# Nanobody substitutions against a VapC family toxin

The target is a type II toxin-antitoxin system VapC family toxin from Acidobacteriota.

Target sequence: MAAIDTNVLVRLVTRDDAAQAEKADVFVTKHQPVLVTQLSVLELVWVLMSSYGMGKAKVIQVVRALLEMAELDLERPALLEAALETWEGAKADFADCFILETVKAASETPLGAFDATLAKLEGCKRL

Starting nanobody, numbered sequentially along the chain: QVQLVESGGGSVQAGGSLRLSCAASGVTSNGGMTGWFRQAPGKQREFVAAINSRSNKKYYADSVKGRFTITRDNAKNTMYLQMDSLKPEDTAVYYCNALVIKWNLGLKDYWGQGTQVTVSS

Co-folded model of the target and the binder:
Amino acid sequence: MAAIDTNVLVRLVTRDDAAQAEKADVFVTKHQPVLVTQLSVLELVWVLMSSYGMGKAKVIQVVRALLEMAELDLERPALLEAALETWEGAKADFADCFILETVKAASETPLGAFDATLAKLEGCKRL
Amino acid sequence: QVQLVESGGGSVQAGGSLRLSCAASGVTSNGGMTGWFRQAPGKQREFVAAINSRSNKKYYADSVKGRFTITRDNAKNTMYLQMDSLKPEDTAVYYCNALVIKWNLGLKDYWGQGTQVTVSS
Repeated sequence: MAAIDTNVLVRLVTRDDAAQAEKADVFVTKHQPVLVTQLSVLELVWVLMSSYGMGKAKVIQVVRALLEMAELDLERPALLEAALETWEGAKADFADCFILETVKAASETPLGAFDATLAKLEGCKRL
Repeated sequence: QVQLVESGGGSVQAGGSLRLSCAASGVTSNGGMTGWFRQAPGKQREFVAAINSRSNKKYYADSVKGRFTITRDNAKNTMYLQMDSLKPEDTAVYYCNALVIKWNLGLKDYWGQGTQVTVSS
């Protein structure tokens, strides 16, 4: 199984560079399903918010739509869904929610946290 | 060529019910989310509810959980929002939304024109 990085995923989703999007299409068509790692999803969320100005609710919709695509094999989809759900109701950023849900899935709570917004979430201990 | 047409908006008293409909045409996708956003005067548009195109997994904003129910009738290409136990805070323009990812076309985000919901005390 082949994989794609964040920049390839961004080209496929936004298609803001037609030549790169076409190359990405060819690669994914040949190798599908392609792996999308947890780190690439984390980066995608950041890029969509910071570089493309997408709001949190829209980015959550995008990731949930990506989970439905047969061409993509998103790593640990249940963990990703849990992180999105936690993030939807939180002031903490997505990366923090993803870290927390990873710790929960490993049964390694509490997550020690200095940041007040993260520390308020269930499963955290404020330091 | 994608069209989303809302209906079912109106005025009700607090505690009442309304059912919104969104008829979709021209929407096909490899993955997607269809649902509802709302915008009250002077506020930002906010998420209300959505349903995944393939899995039918449903998502709700915390403010509407237990009161609103999203459903889809694939035969009619129509999505519904049943709104029960309505509160004055639910007063807003409700927008049907389809966010789709179609292979070789990328992400597309479609909006209806909106339908007014007014809940009076």

All structures and binding outcomes here are predictions from modeled interfaces, not measurements.

## 1. L99Q and D109T

The CDR3 substitutions L99Q and D109T rank far below the starting design. Originally, L99 rests against target K58, Q61 and V62, while D109 forms a salt bridge with K58. The variant has no reliable docking, perhaps because it gives up both a hydrophobic contact and a charge pair.

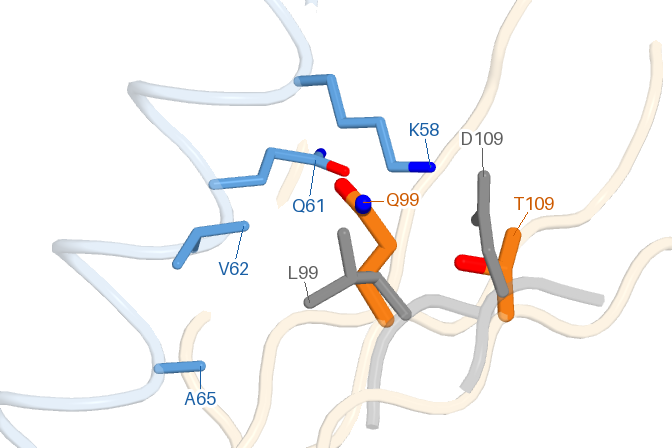
L99Q and D109T near target K58, Q61, V62 and A65, with old side chains gray, new ones orange and target residues blue. Here and below, any dashes link polar atoms that lie close in one sampled model; the description keeps to bonds found in a majority of the models.

## 2. G32S, M33L and S55R

Combining G32S and M33L in CDR1 with S55R in CDR2 is predicted to improve binding. S32 stays peripheral, and L33 keeps methionine's contacts with target Q61 and R64 but loses A65. Where serine hydrogen-bonded to target E68, R55 forms salt bridges with E68 and E81, a plausible benefit on this acidic patch. Binder G31 also gains a backbone hydrogen bond to E68. All three substitutions enter the current lead, their separate contributions unknown.

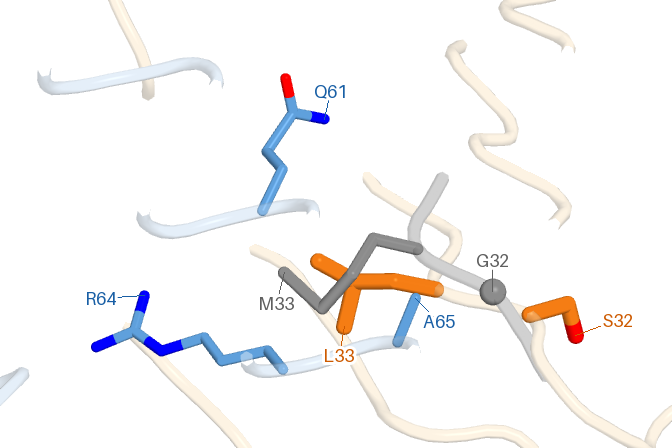
M33L and G32S beside target Q61, R64 and A65.

## 3. Y59R, L105G and G106A

With Y59R in CDR2 and L105G and G106A in CDR3, the design scores far below the current lead. Y59 had lain against target R64 and E81, hydrogen-bonding to the latter, whereas the CDR3 pair only grazed the target. No dependable pose emerges. Placing arginine beside R64 may be costly, as may altered loop flexibility.

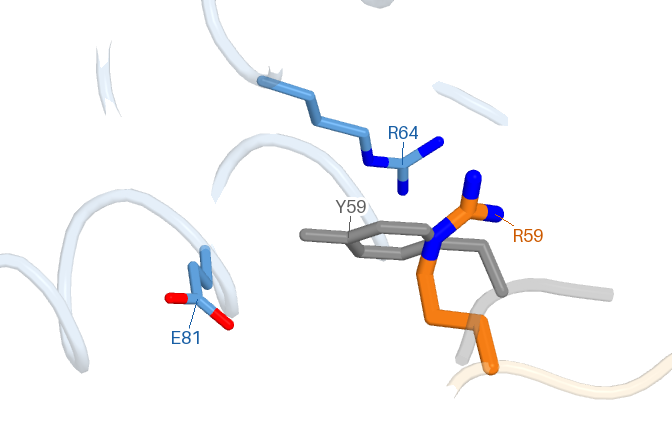
Y59R with target R64 and E81.

## 4. W103L and N104R

W103L and N104R, both in CDR3, rank higher. The tryptophan covered a broad patch including target L12, V28 and M69, while leucine touches just V28 and E71. N104 hardly reached the target, but R104 lies along D25 and hydrogen-bonds through its backbone to R15 and D25. The loop may sit better this way despite covering less hydrophobic surface. Both join the current lead.

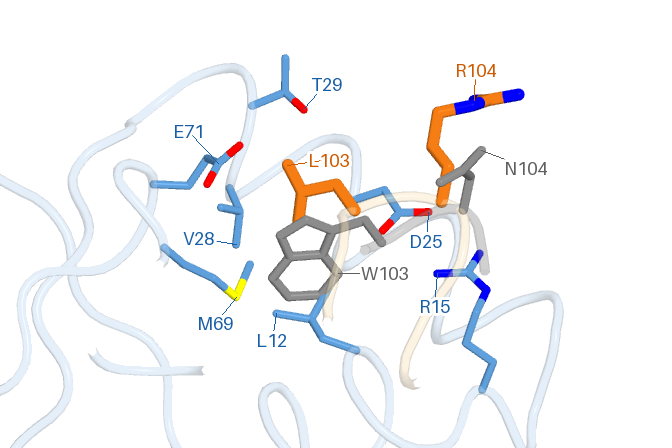
W103L and N104R among target L12, R15, D25, V28, M69 and E71.

## 5. R54L, R55N and L103F

R54L and R55N in CDR2, together with L103F in CDR3, are predicted to impair binding. R54 had hydrogen-bonded to target E68 and leaned on A70; leucine merely brushes E68. Position 55, already loosely engaged in the current lead, stays so. F103 adds contacts with target L12 and D25, but these apparently cannot offset the weakened hold around E68.

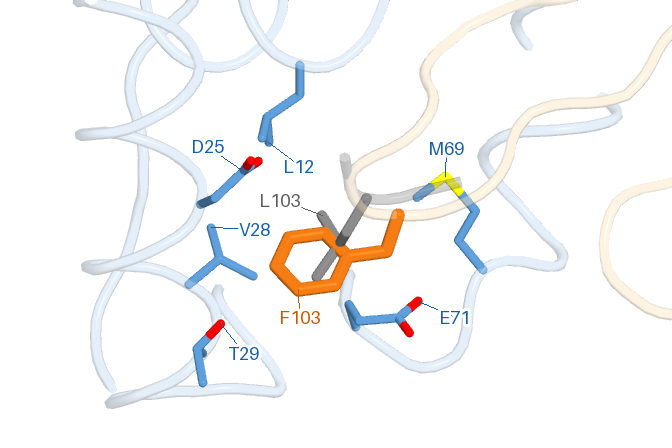
L103F near target L12, D25, V28 and E71.

## 6. L99F and I101L

The CDR3 pair L99F and I101L ranks lower. F99 retains leucine's contacts and adds target A65, while L101 trades target V62 for V13. Binder R104 and L107 lose their backbone hydrogen bonds to R15 and V13, suggesting that the reshaped hydrophobic side chains shift the loop.

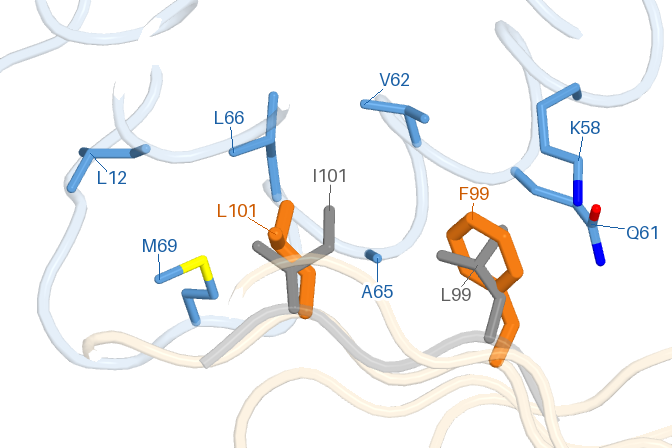
I101L and L99F against target L12, V62, A65, L66 and M69.

## 7. L99T and R104Y

L99T with R104Y in CDR3 scores about level with the current lead, which stays in place. T99 exchanges leucine's nonpolar contacts for a hydrogen bond to target Q61. Y104 keeps the contact and backbone bond with target D25 but loses R15. Neither a large side chain at 99 nor a positive charge at 104 appears essential.

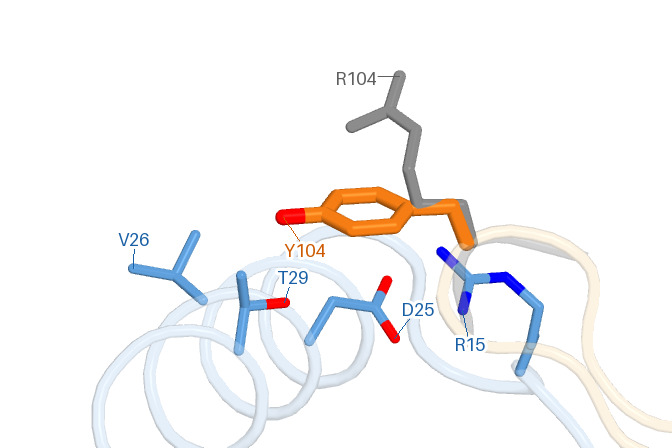
R104Y near target R15, D25, V26 and T29.

## 8. G31N, R55I and Y59D

A far lower rank follows G31N in CDR1 plus R55I and Y59D in CDR2. N31 loses glycine's backbone bond to target E68, although I55 gains contact with E81. D59 abandons tyrosine's contacts with R64 and E81 and lies near target E88, where like charges probably repel.

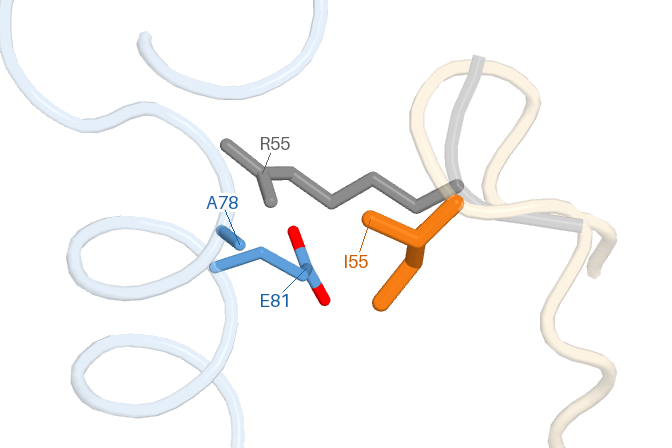
R55I near target A78 and E81, with the old binder laid onto the new pose.

## 9. N30Q, Y59M and L103R

N30Q, Y59M and L103R, one in each CDR, are predicted to impair binding severely. N30 had hydrogen-bonded to target E71 and the A70 backbone, Y59 to E81, and L103 had touched V28 and E71. The variant cannot be placed with confidence, so the damage is not traceable to any one site.

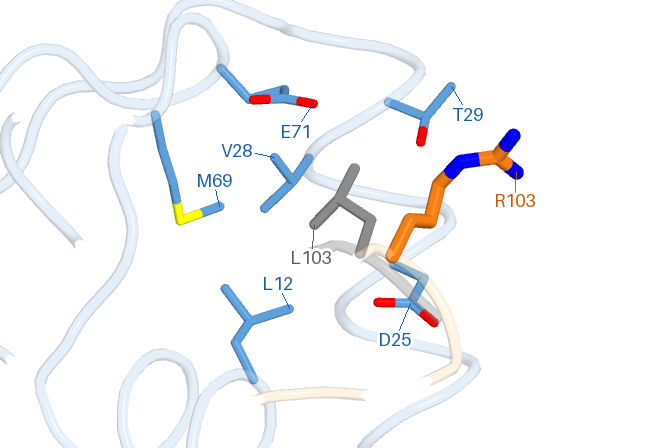
L103R among target L12, D25, V28, M69 and E71.

## 10. G31N, S53H and L105D

Taken together, G31N in CDR1, S53H in CDR2 and L105D in CDR3 score below the current lead. Formerly marginal position 53 gains a backbone bond to target E68, but position 31 loses its own, and binder N30 releases A70 and E71. Position 105 still only skims target R15. Glycine at 31 may permit a backbone shape that asparagine disturbs.

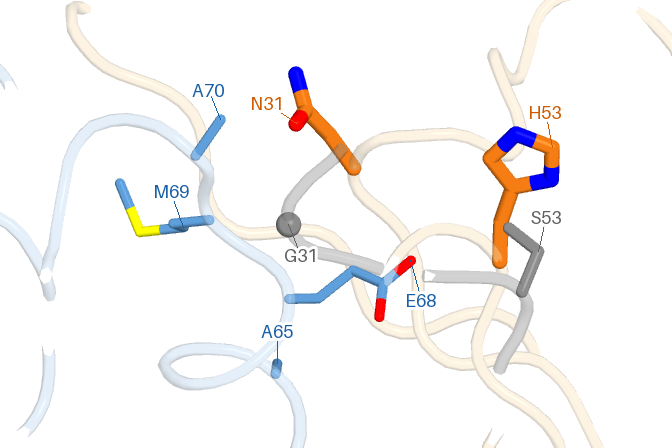
G31N and S53H beside target A65, E68, M69 and A70.

## 11. N30S, L103A and R104T

This step, N30S in CDR1 with L103A and R104T in CDR3, ranks far lower. S30 keeps the hydrogen bond to target E71 but not A70. A103 leaves V28 and E71 for R15 and D25, while T104 loses arginine's hold on D25. These smaller side chains probably leave the patch underfilled.

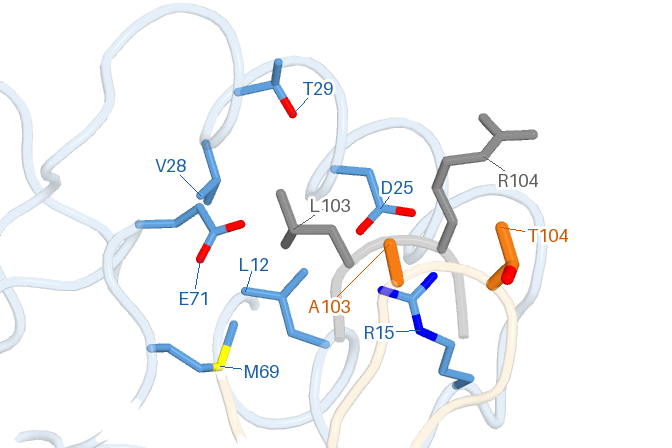
L103A and R104T near target R15, D25, V28 and E71.

## 12. R54I, L99A and G106A

Predicted binding falls sharply with R54I in CDR2 and L99A and G106A in CDR3. The substitutions remove the arginine beside target E68 and A70, shorten the side chain facing K58, Q61 and V62, and replace a flexible loop glycine. No trustworthy complex results, leaving the cause open.

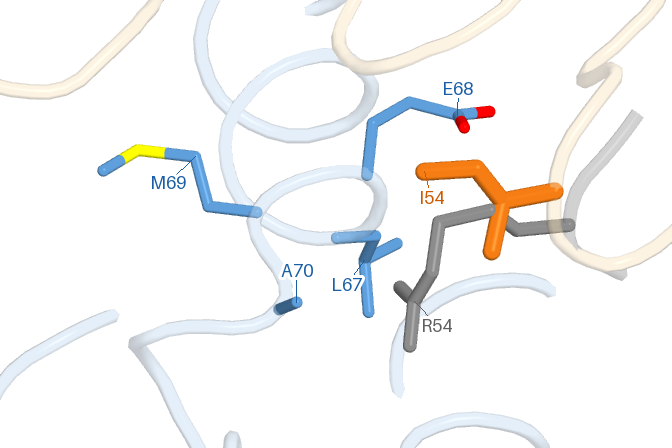
R54I alongside target L67, E68, M69 and A70.

## 13. N52S and L99F

N52S in CDR2 and L99F in CDR3 leave the ranking essentially unchanged, and neither is kept. Serine preserves asparagine's hydrogen bond to target E68, and F99 again reaches A65. Binder R55 gains contacts with L67 and E68, while N30 and G31 lose their hydrogen bonds, perhaps an even trade. The contrast with step 6 hints that I101L was the liability there.

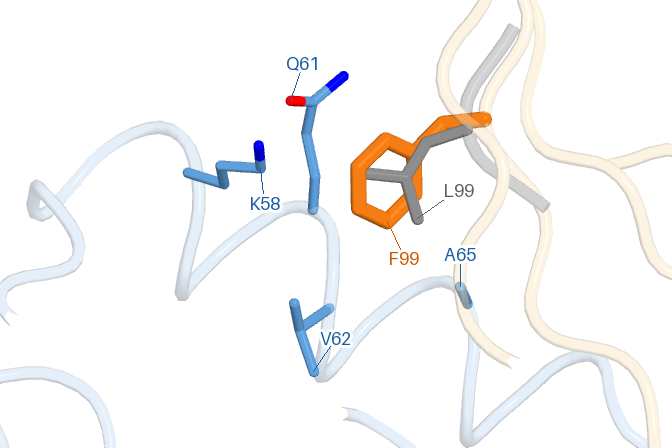
L99F against target K58, Q61, V62 and A65.

## 14. S29N and Y59K

With S29N in CDR1 and Y59K in CDR2, the design scores far below the current lead. Position 29 loses its faint contact with target E68. K59 forms a salt bridge with target E88, but gives up tyrosine's bond to E81 and crowds the like-charged R64. This mixed-charge surface seems better suited to a neutral, hydrogen-bonding ring.

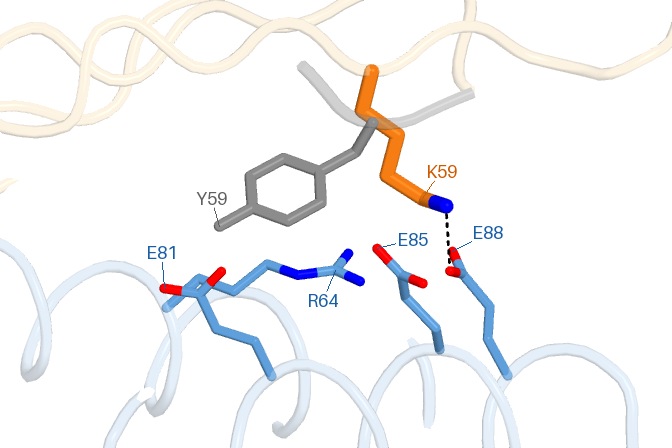
Y59K among target R64, E81, E85 and E88.

## 15. N30L, R55H and L99W

N30L, R55H and L99W, spanning all three CDRs, rank far lower. L30 lacks asparagine's polar group and loses target A70 and E71, while position 55 remains marginal. W99 touches target K58 and Q61 but no longer V62, and binder N97 loses its bond to Q61. Tryptophan may be too bulky here.

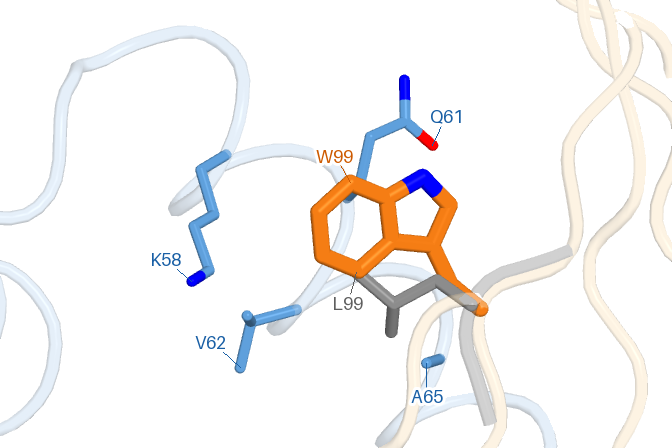
L99W near target K58, Q61, V62 and A65.

## 16. N52G, S53M and L99F

N52G and S53M in CDR2, with L99F in CDR3, are predicted to improve binding. G52 surrenders the hydrogen bond to target E68, but the backbones of M53 and R55 each gain one. F99 adds target A65, although binder D109 loses its salt bridge with K58. Unlike in step 13, N30 and G31 keep their bonds, suggesting that the changes at 52 and 53 let both loops engage together. All three substitutions are kept.

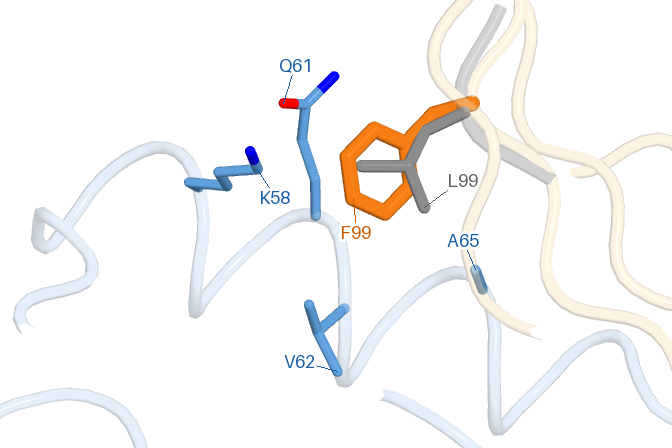
L99F with target K58, Q61, V62 and A65.

## The resulting design

The best design comes from step 16 and ranks far above the start, with a confidently predicted interface. It carries G32S, M33L, N52G, S53M, S55R, L99F, W103L and N104R.

Final sequence: QVQLVESGGGSVQAGGSLRLSCAASGVTSNGSLTGWFRQAPGKQREFVAAIGMRRNKKYYADSVKGRFTITRDNAKNTMYLQMDSLKPEDTAVYYCNAFVIKLRLGLKDYWGQGTQVTVSS

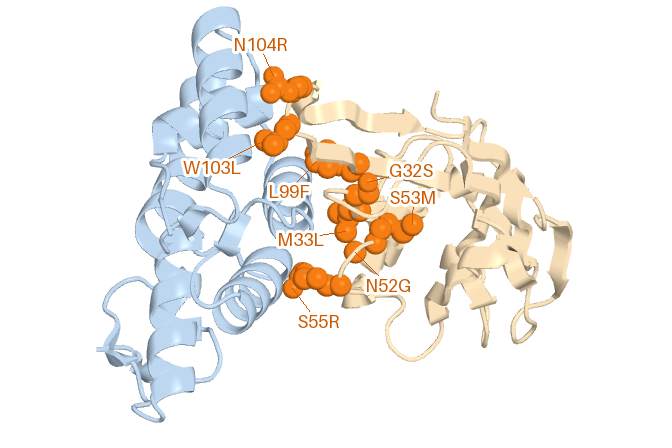
The final complex, with the target pale blue, the binder pale orange and side chains that differ from the start as orange spheres.

## What the predictions favor

Because substitutions came in groups, these preferences are inferences. Target E68 is the polar hub, held by the backbone of binder residues 31 and 53 to 55. The predictions favor glycine at 31, arginines at 54 and 55 on this acidic surface, and N30 bonding to target A70 and E71. They also favor Y59 against target R64 and E81: every design replacing it ranks far lower.

On the target helix from K58 to L66, the preferred binder residues are hydrophobic: L33, F99 and I101, though leucine and threonine also serve at 99. Binder L103 suits target V28 and M69, a long side chain at 104 covers D25, and L107 holds V13.

The changes to avoid are a charge at 59, aliphatic replacements for R54, asparagine at 31, tryptophan or alanine at 99, and shrinking 103 and 104 together. An added salt bridge or broader contact does not by itself ensure better predicted binding.